# Reading the interface between a minibinder and a phosphoesterase

The surface this binder covers, on a phosphoesterase from Bacillota, takes in an exposed strand edge, a loop bearing hydrophobic side chains, and neighbouring polar and charged patches. The 81-residue minibinder pairs its second strand with that edge and lays its helix alongside.

Target sequence: MKIRLGVVGDIHGNYRGLKQAVREMGRIETLLFTGDGYREISRLQDETDIDIDFRIEGVVGNCDFCSLFPTEQILCFGRYRVLLTHGHLYGVKSDLTRLGMVGREQKADLVVFGHTHEALCDDWYEVKLFNPGSLSAERSYRGPSYGIIEISDAGINPVINRL

Starting binder sequence: MRLREPYVEELRLASGEVYESRARYDADARRRPPRSAREVLRLKEARSRPLIARLARRGLEFEFVMRVRLGGETLEAEYRR

Computed backbone of the complex, before any changes:
């Protein structure tokens, strides 16, 4: 089994960046959306110059309005459990302790979050914590970024890519 | 707490792959959470409609099944070509 996921979030109006990120991702099965950019995600679904043939799963961020996405999700890919959340409910701008604790409580292998606009791939005990960063040039720590998650029988491996 | 009970969602693709999820919809000042499996299914259908339309336009064979379980109630919607 081999699954490839794209990860974006905190888009904050940069639709051009969103399209560029999707083109750079290549073939993916699902695009994960960490929140704060529902309007851009909705617009992407109507895009005609990109072949959108993958599912989009997402969560509502603190700046989103009228989003169709849930507050958070646990997504299962084979034996791997991925917790998808924006992060704003867990104080992630202060530290990652509460996020890590909820990841363990939910038996997540990977927690995918946003809100801080800081791309991050780190471990908290047995749980991987992954933030794709922001697609906004003005709001990202080290330039706009997105994520790729590779899932296979060997493991679940998130990677940060810069635009 | 009662509003935080997870929904079990299941998507089945023509490849035989199954993607399962549990989703949480909190009440907040901006929206009310869905109140029934039917409302959750409607949200999933709305989110999936563009993909289903694109697969159909490309003439691809597919089976796209959405199943929502909430409490003892299970609802299903199926799209196929």
């Amino acid at each position: 089994m081999k699954i490839r996921l794209g990860v974006v979030g905190d888009i904050h109006g940069n639709y051009r960046g969103l399209k560029q990120a999707v083109r750079e991702m290549g073939r993916i099965e699902t695009l994960l959306f960490t929140g704060d950019g529902y309007r851009e995600i909705s617009r992407l679904q109507d895009e005609t110059d990109i072949d959108i043939d993958f599912r989009i799963e997402g969560v509502v961020g603190n700046c989103d309005f009228c989003s169709l996405f849930p507050t958070e999700q646990i997504l299962c890919f084979g034996r791997y459990r991925v917790l998808l959340t924006h992060g704003h409910l867990y104080g992630v701008k202060s530290d990652l302790t509460r996020l890590g604790m909820v990841g363990r409580e939910q038996k997540a292998d990977l927690v995918v979050f946003g809100h801080t606009h800081e791309a991050l791939c780190d471990d908290w005990y047995e749980v991987k914590l992954f933030n794709p960063g922001s697609l906004s040039a003005e709001r990202s720590y080290r330039g706009p970024s997105y994520g790729i998650i590779e899932i296979s029988d060997a493991g679940i491996n998130p990677v940060i890519n810069r635009l | 707490m009662r509003l935080r009970e997870p929904y079990v969602e299941e998507l089945r693709l023509a490849s035989g792959e199954v993607y399962e999820s549990r989703a949480r919809y909190d009440a907040d000042a901006r929206r009310r959470p869905p109140r029934s499996a039917r409302e959750v299914l409607r949200l999933k259908e709305a989110r999936s409609r563009p993909l289903i339309a694109r697969l159909a336009r490309r003439g691809l064979e597919f089976e796209f099944v959405m199943r929502v379980r909430l409490g003892g109630e299970t609802l299903e919607a199926e799209y196929r070509r």

All structures and outcomes here are computed, so experiments might tell a different story. Every replacement is made in the binder, and each variant is compared with the working design, the best one so far.

## 1. What follows from S to P at position 21 and K to F at position 44?

A large predicted loss follows, with no reliable placement of the binder. Binder S21 originally rests against target L75, while binder K44 has no steady partner. Proline lacks a backbone NH and may distort the pairing strand, though the two effects cannot be separated.

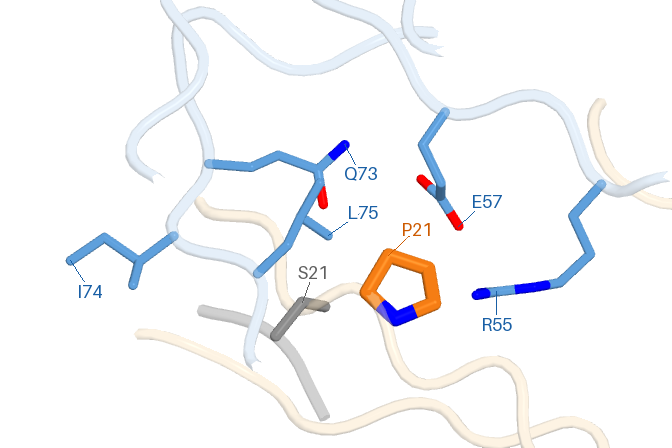
S to P at position 21, overlaid on the earlier pose near target Q73, I74 and L75, with the old side chain gray, the new orange and target residues blue. Only one of the repeated predictions is pictured each time, with dashes for its possible hydrogen bonds; the text follows the consensus of the predictions, so the two can differ.

## 2. How does R to Y at position 47 fare?

Predicted affinity is about unchanged, and the starting design stays. On the binder's helix, R47 hydrogen-bonds to target Q45 and L68 and lies against L68 and F69. Tyrosine instead nestles among target I41, Q45, I56 and F69, with a backbone hydrogen bond to I56, apparently an even trade.

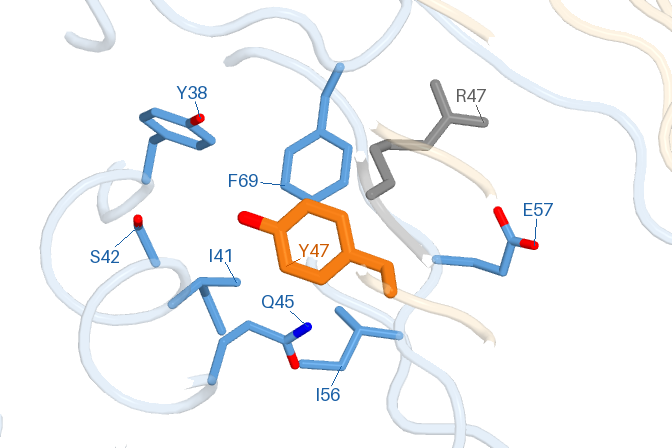
R to Y at position 47, with target I41, Q45, I56 and F69.

## 3. What about D to Q at position 26 with A to M at position 46?

The variant ranks far worse, and its pose is uncertain. Beforehand, binder D26 holds target T71 through packing and a backbone hydrogen bond, and binder A46 only grazes target L68. Either longer side chain could be responsible.

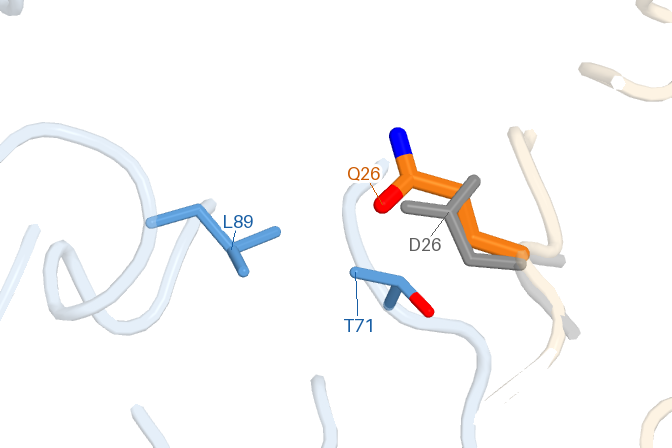
D to Q at position 26, with target T71 and L89.

## 4. What happens with A to R at position 46 and R to Y at position 47?

Predicted affinity rises, and this becomes the working design. Where alanine offers little, binder R46 hydrogen-bonds to target S42 and Q45 and forms a salt bridge with target D46. Binder Y47 repeats its contacts from variant 2. Since tyrosine alone is neutral, arginine's fit to this polar, acidic patch probably supplies the gain, at least with tyrosine beside it.

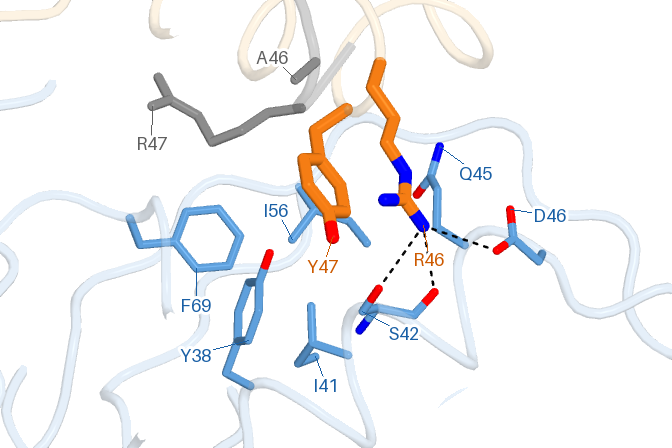
A to R at position 46 and R to Y at position 47, with target S42, Q45, D46 and I56.

## 5. What does Y to V at position 25 do?

It is predicted to be very harmful, leaving no dependable pose. Y25, on the binder's second strand, lies against target F69 and P70. Valine is hydrophobic too, but probably too short to cover them as a ring does.

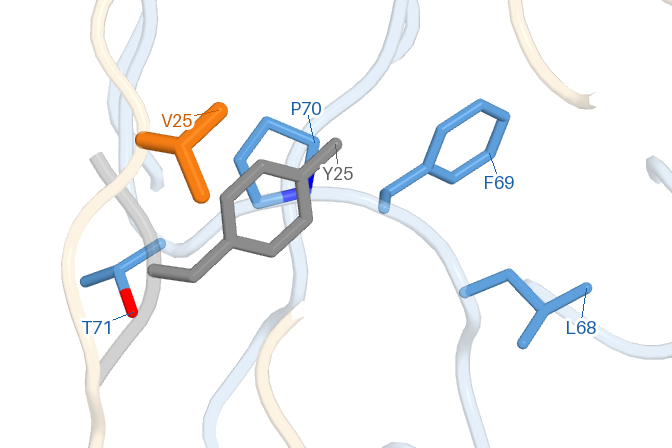
Y to V at position 25, with target L68, F69 and P70.

## 6. Where do E to R at position 9 and Y to R at position 47 lead?

Predicted affinity falls steeply, and the binder cannot be placed with confidence. E9, on the binder's first strand, pairs with target R55 in the working design, so reversing its charge may cause repulsion. The ring of binder Y47 also goes, and the blame cannot be divided.

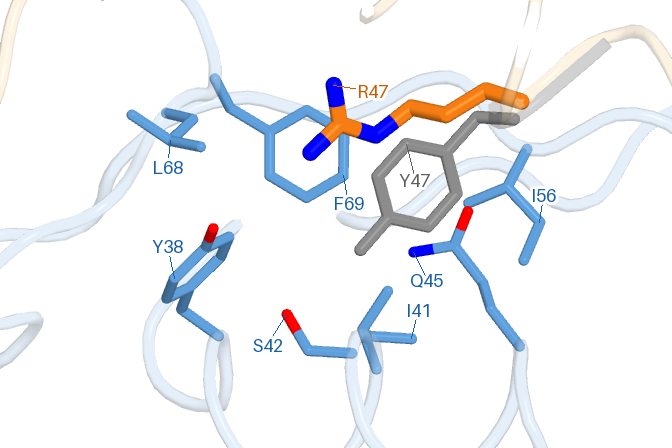
Y to R at position 47, with target I41, Q45, I56 and F69.

## 7. And S to P at position 21 with Y to R at position 47?

This pair ranks far worse, with no trustworthy pose. It removes the binder side chains that meet target L75 and the patch around target I56. Both variants with this proline fare badly, which fits a disturbed strand, but neither tests it alone.

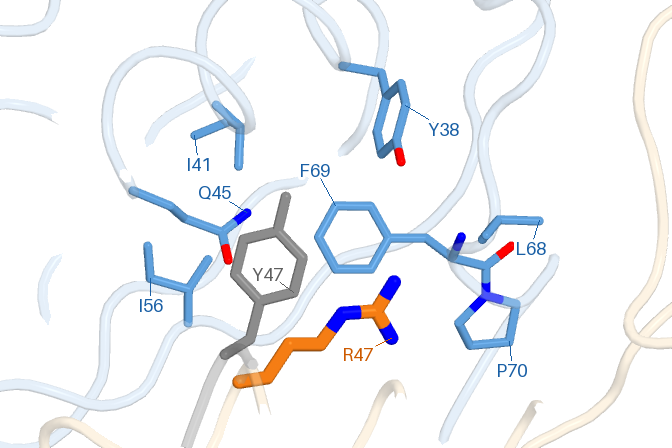
Y to R at position 47, with target Q45, I56, L68 and F69.

## 8. What comes of P to R at position 33?

The variant is predicted to bind more tightly and is carried forward. In this binder loop, proline has no steady contact, and arginine merely brushes target L68. Nearby, however, binder P34 now meets target L68, and binder Y25 and R31 hydrogen-bond to the backbones of target L68 and D64 respectively, although R31 leaves target V60. Removing proline may let the loop settle differently.

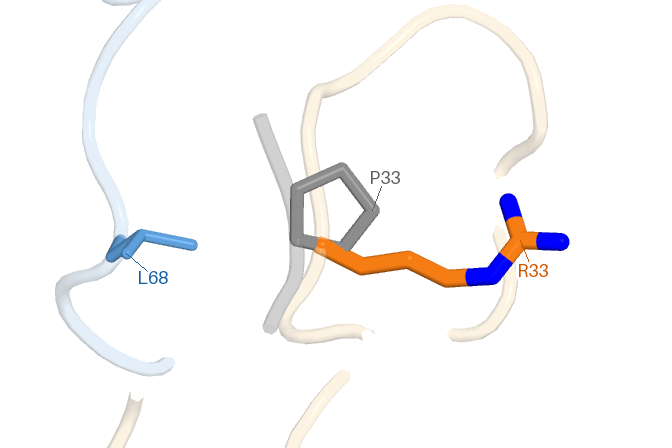
P to R at position 33, with target L68.

## 9. How do K to R at position 44 and S to A at position 48 fare?

They bring a predicted loss. On the binder's helix, K44 by now forms a salt bridge with target E57, which arginine keeps, and either residue at position 48 only skims target R55. Binder S21 even gains a hydrogen bond to target Q73, so the contacts do not explain the result.

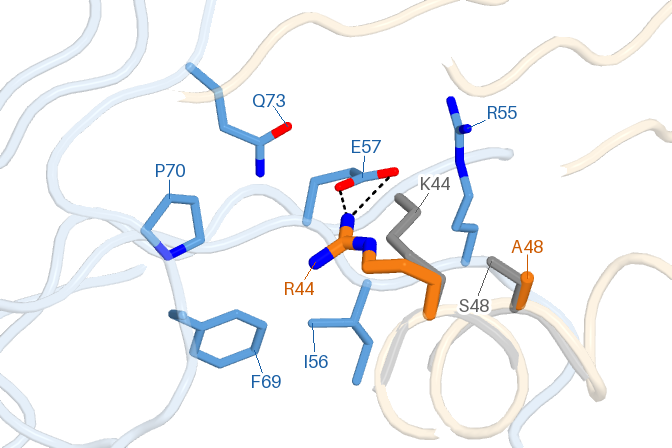
K to R at position 44 and S to A at position 48, with target R55, E57 and Q73.

## 10. What about Y to F at position 25 with F to N at position 64?

The predicted loss is large. Binder F25 still covers target F69 and P70, but lacks tyrosine's hydroxyl and loses the hydrogen bond to target L68. Position 64, on the binder's third strand, gives up a faint contact with target R55, and binder R54 loses its salt bridge with target D53. Asparagine might also unsettle the binder's fold, so the hydroxyl need not be the cause.

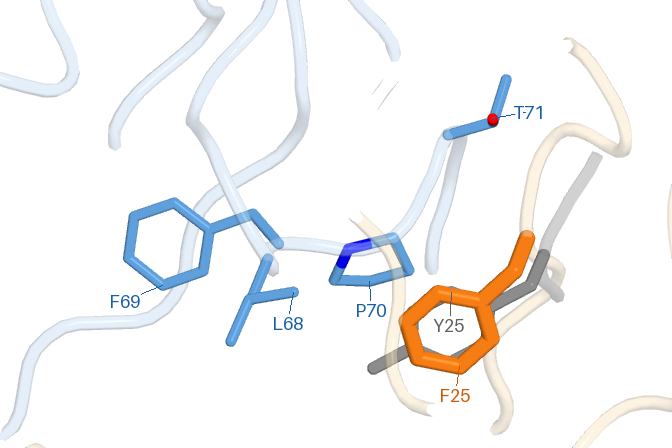
Y to F at position 25, with target L68, F69 and P70.

## 11. What does K to R at position 44 do alone?

Predicted affinity falls. Binder R44 retains the bridge to target E57 and adds a hydrogen bond to target Q73, but sits near the positive charge of target R55. Repulsion may contribute, although variant 9 ranks worse without that close approach.

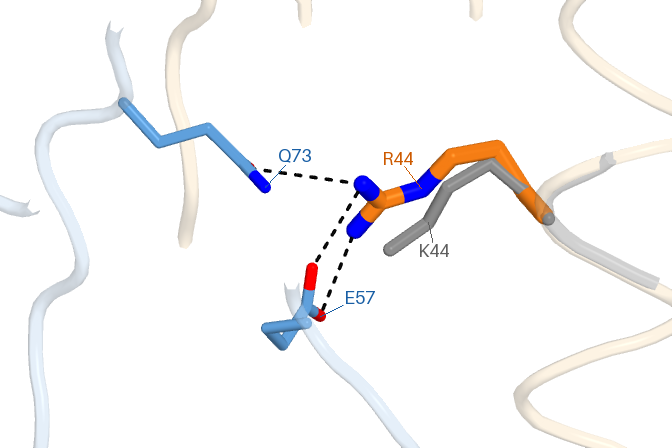
K to R at position 44, with target E57 and Q73.

## 12. What is the effect of A to E at position 27?

It is predicted to be harmless but no real help, and is not kept. Neither residue engages the target steadily from this binder loop, so the new charge presumably finds no partner.

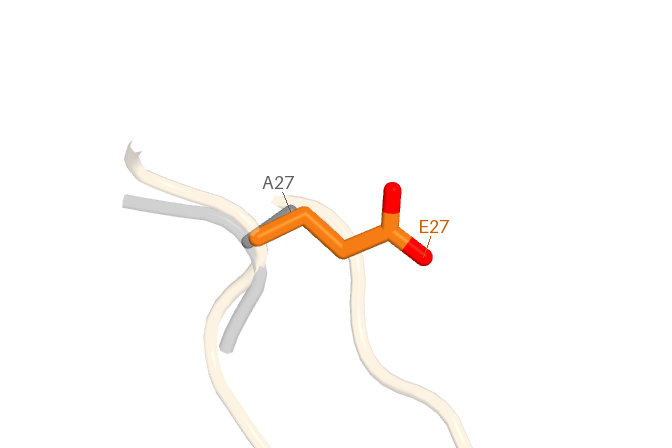
A to E at position 27, with no target residue near enough to draw.

## 13. What follows from P to V at position 6 and K to R at position 44?

The result is a predicted gain, and both replacements enter the working design. Binder R44 keeps the bridge to target E57 and lies near target R55. Neither proline nor valine at position 6 has a steady target contact, yet binder M1 now reaches target Y90 and binder L3 meets target T71 and E72. Binder R31 meanwhile loses hydrogen bonds to target G61 and D64.

Only valine separates this from variant 11. It suits strands better than proline does, and may help the binder's first strand bring the chain's beginning onto the target.

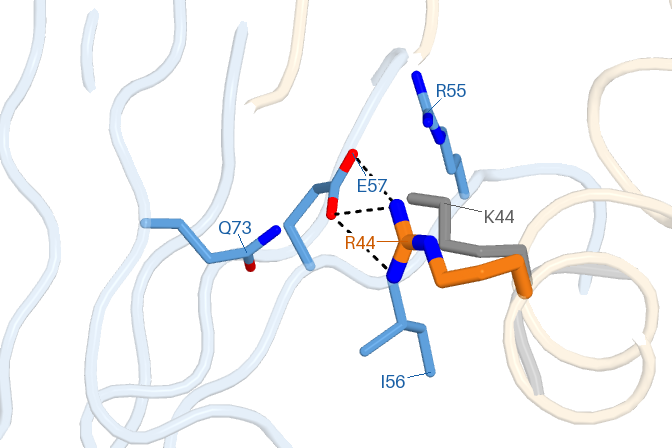
K to R at position 44, with target R55, E57 and Q73.

## 14. How does Y to L at position 25 fare?

The variant is predicted to bind far more weakly. Binder Y25 covers target L68, F69 and P70 and hydrogen-bonds to the L68 backbone, whereas leucine just grazes target T71. New packing by binder Y7 does not compensate. Together with the valine result, this suggests that hydrophobicity alone is not enough here.

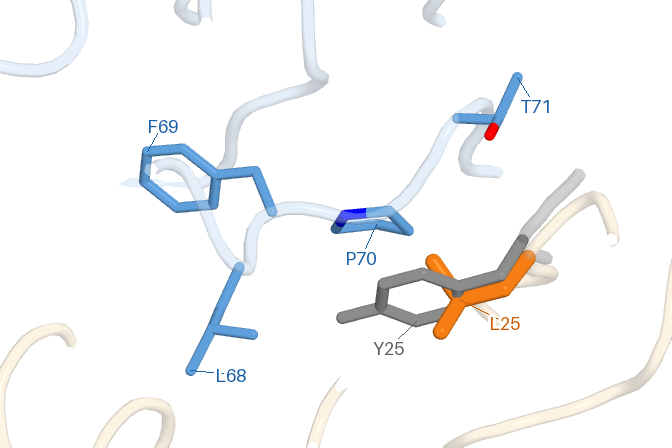
Y to L at position 25, with target L68, F69, P70 and T71.

## 15. What happens with M to Y at position 1 and V to F at position 18?

Predicted affinity falls sharply, and no convincing pose emerges. In the working design, binder M1 rests on target L89 and Y90, and binder V18 pairs its backbone with target G78. Either bulky ring may fit poorly.

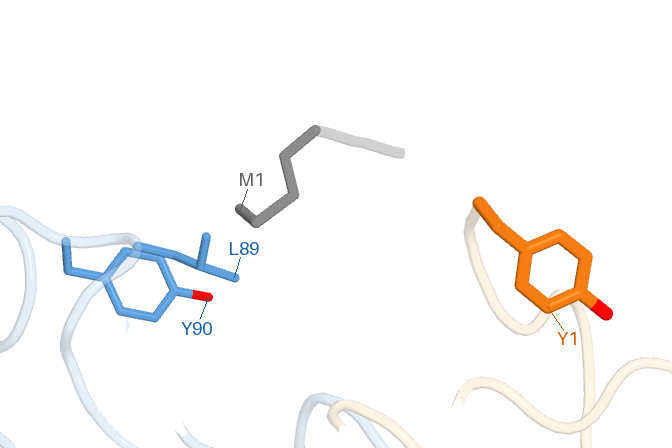
M to Y at position 1, overlaid on the earlier pose, with target L89 and Y90.

## 16. Where do E to M at position 39 and F to W at position 64 lead?

They lead to a large predicted loss. Binder E39 leans on target L68, but methionine does not, and either ring at position 64 scarcely reaches target R55. Binder M1, R32 and P34 also lose packing, suggesting a wider shift that either replacement could cause.

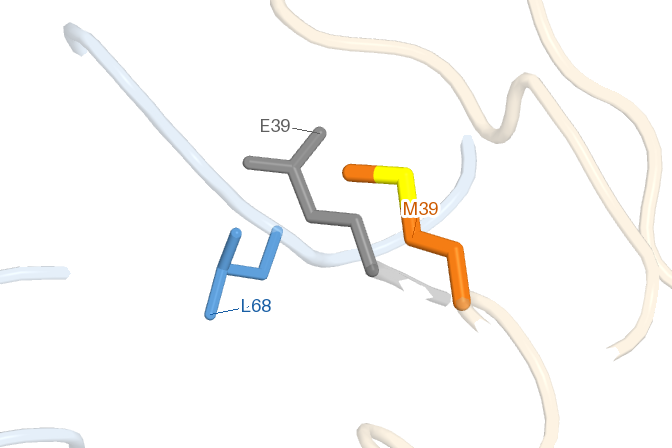
E to M at position 39, with target L68.

## 17. What about M to W at position 1 with D to S at position 26?

The pair is predicted to be harmful. Tryptophan loses methionine's contacts with target L89 and Y90, while serine keeps only a trace of aspartate's hold on target T71. Both losses may count, and the larger side chain brings no extra contact.

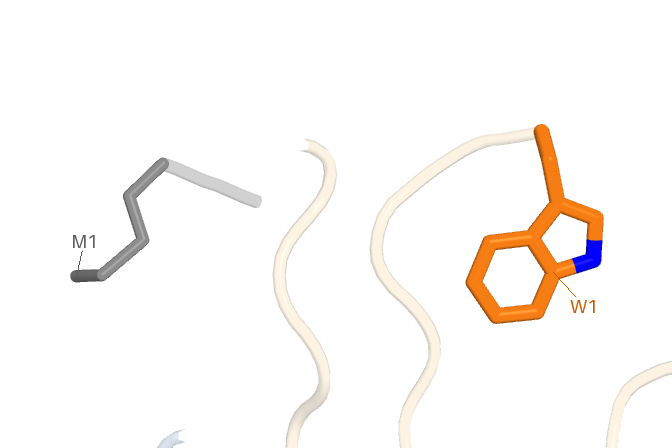
M to W at position 1, with the old binder overlaid on the new pose and no target residue near enough to draw.

## 18. What comes of R to M at position 22 and R to A at position 54?

The variant ranks worse. Binder position 22 keeps its backbone hydrogen bond with target I74. Binder R54 forms salt bridges with target E29 and D53 and hydrogen-bonds to the backbones of I28 and D53, whereas alanine merely rests against D53. Losing that network is the likelier cause, though it is not tested alone.

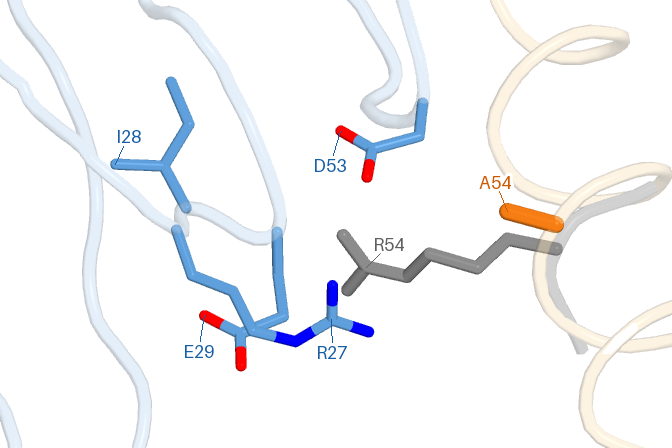
R to A at position 54, with target R27, I28, E29 and D53.

## What does this target want from a binder?

The best design overall is variant 13, which ranks far better than the start and has a confidently predicted interface. It carries P to V at position 6, P to R at position 33, K to R at position 44, A to R at position 46 and R to Y at position 47.

Final binder sequence: MRLREVYVEELRLASGEVYESRARYDADARRRRPRSAREVLRLRERYSRPLIARLARRGLEFEFVMRVRLGGETLEAEYRR

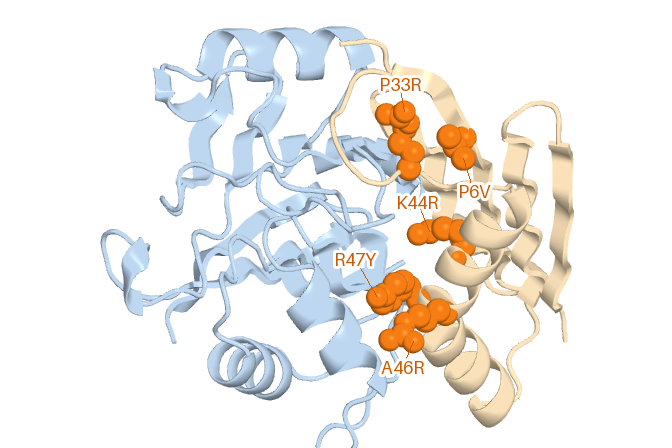
The whole final complex, with the target pale blue, the binder pale orange and side chains that differ from the start as orange spheres.

The predictions favor a binder strand, spanning positions 18 to 26, whose backbone pairs with the target edge from T71 to G78. They favor tyrosine at binder position 25, offering both a ring and a hydrogen bond to the target loop from L68 to P70. Along the helix, they favor arginine at position 46 facing target S42 and D46, accompanied by tyrosine at 47, and probably arginine at 54 facing target E29 and D53. Binder M1, E9, D26 and E39 look worth keeping, though that evidence comes only from paired replacements.

The predictions argue against valine or leucine at position 25, proline at 6 or 33 and probably at 21, and arginine at 44 without valine at 6. Positions with little contact of their own deserve attention too, since they appear to shape how their neighbours meet the target.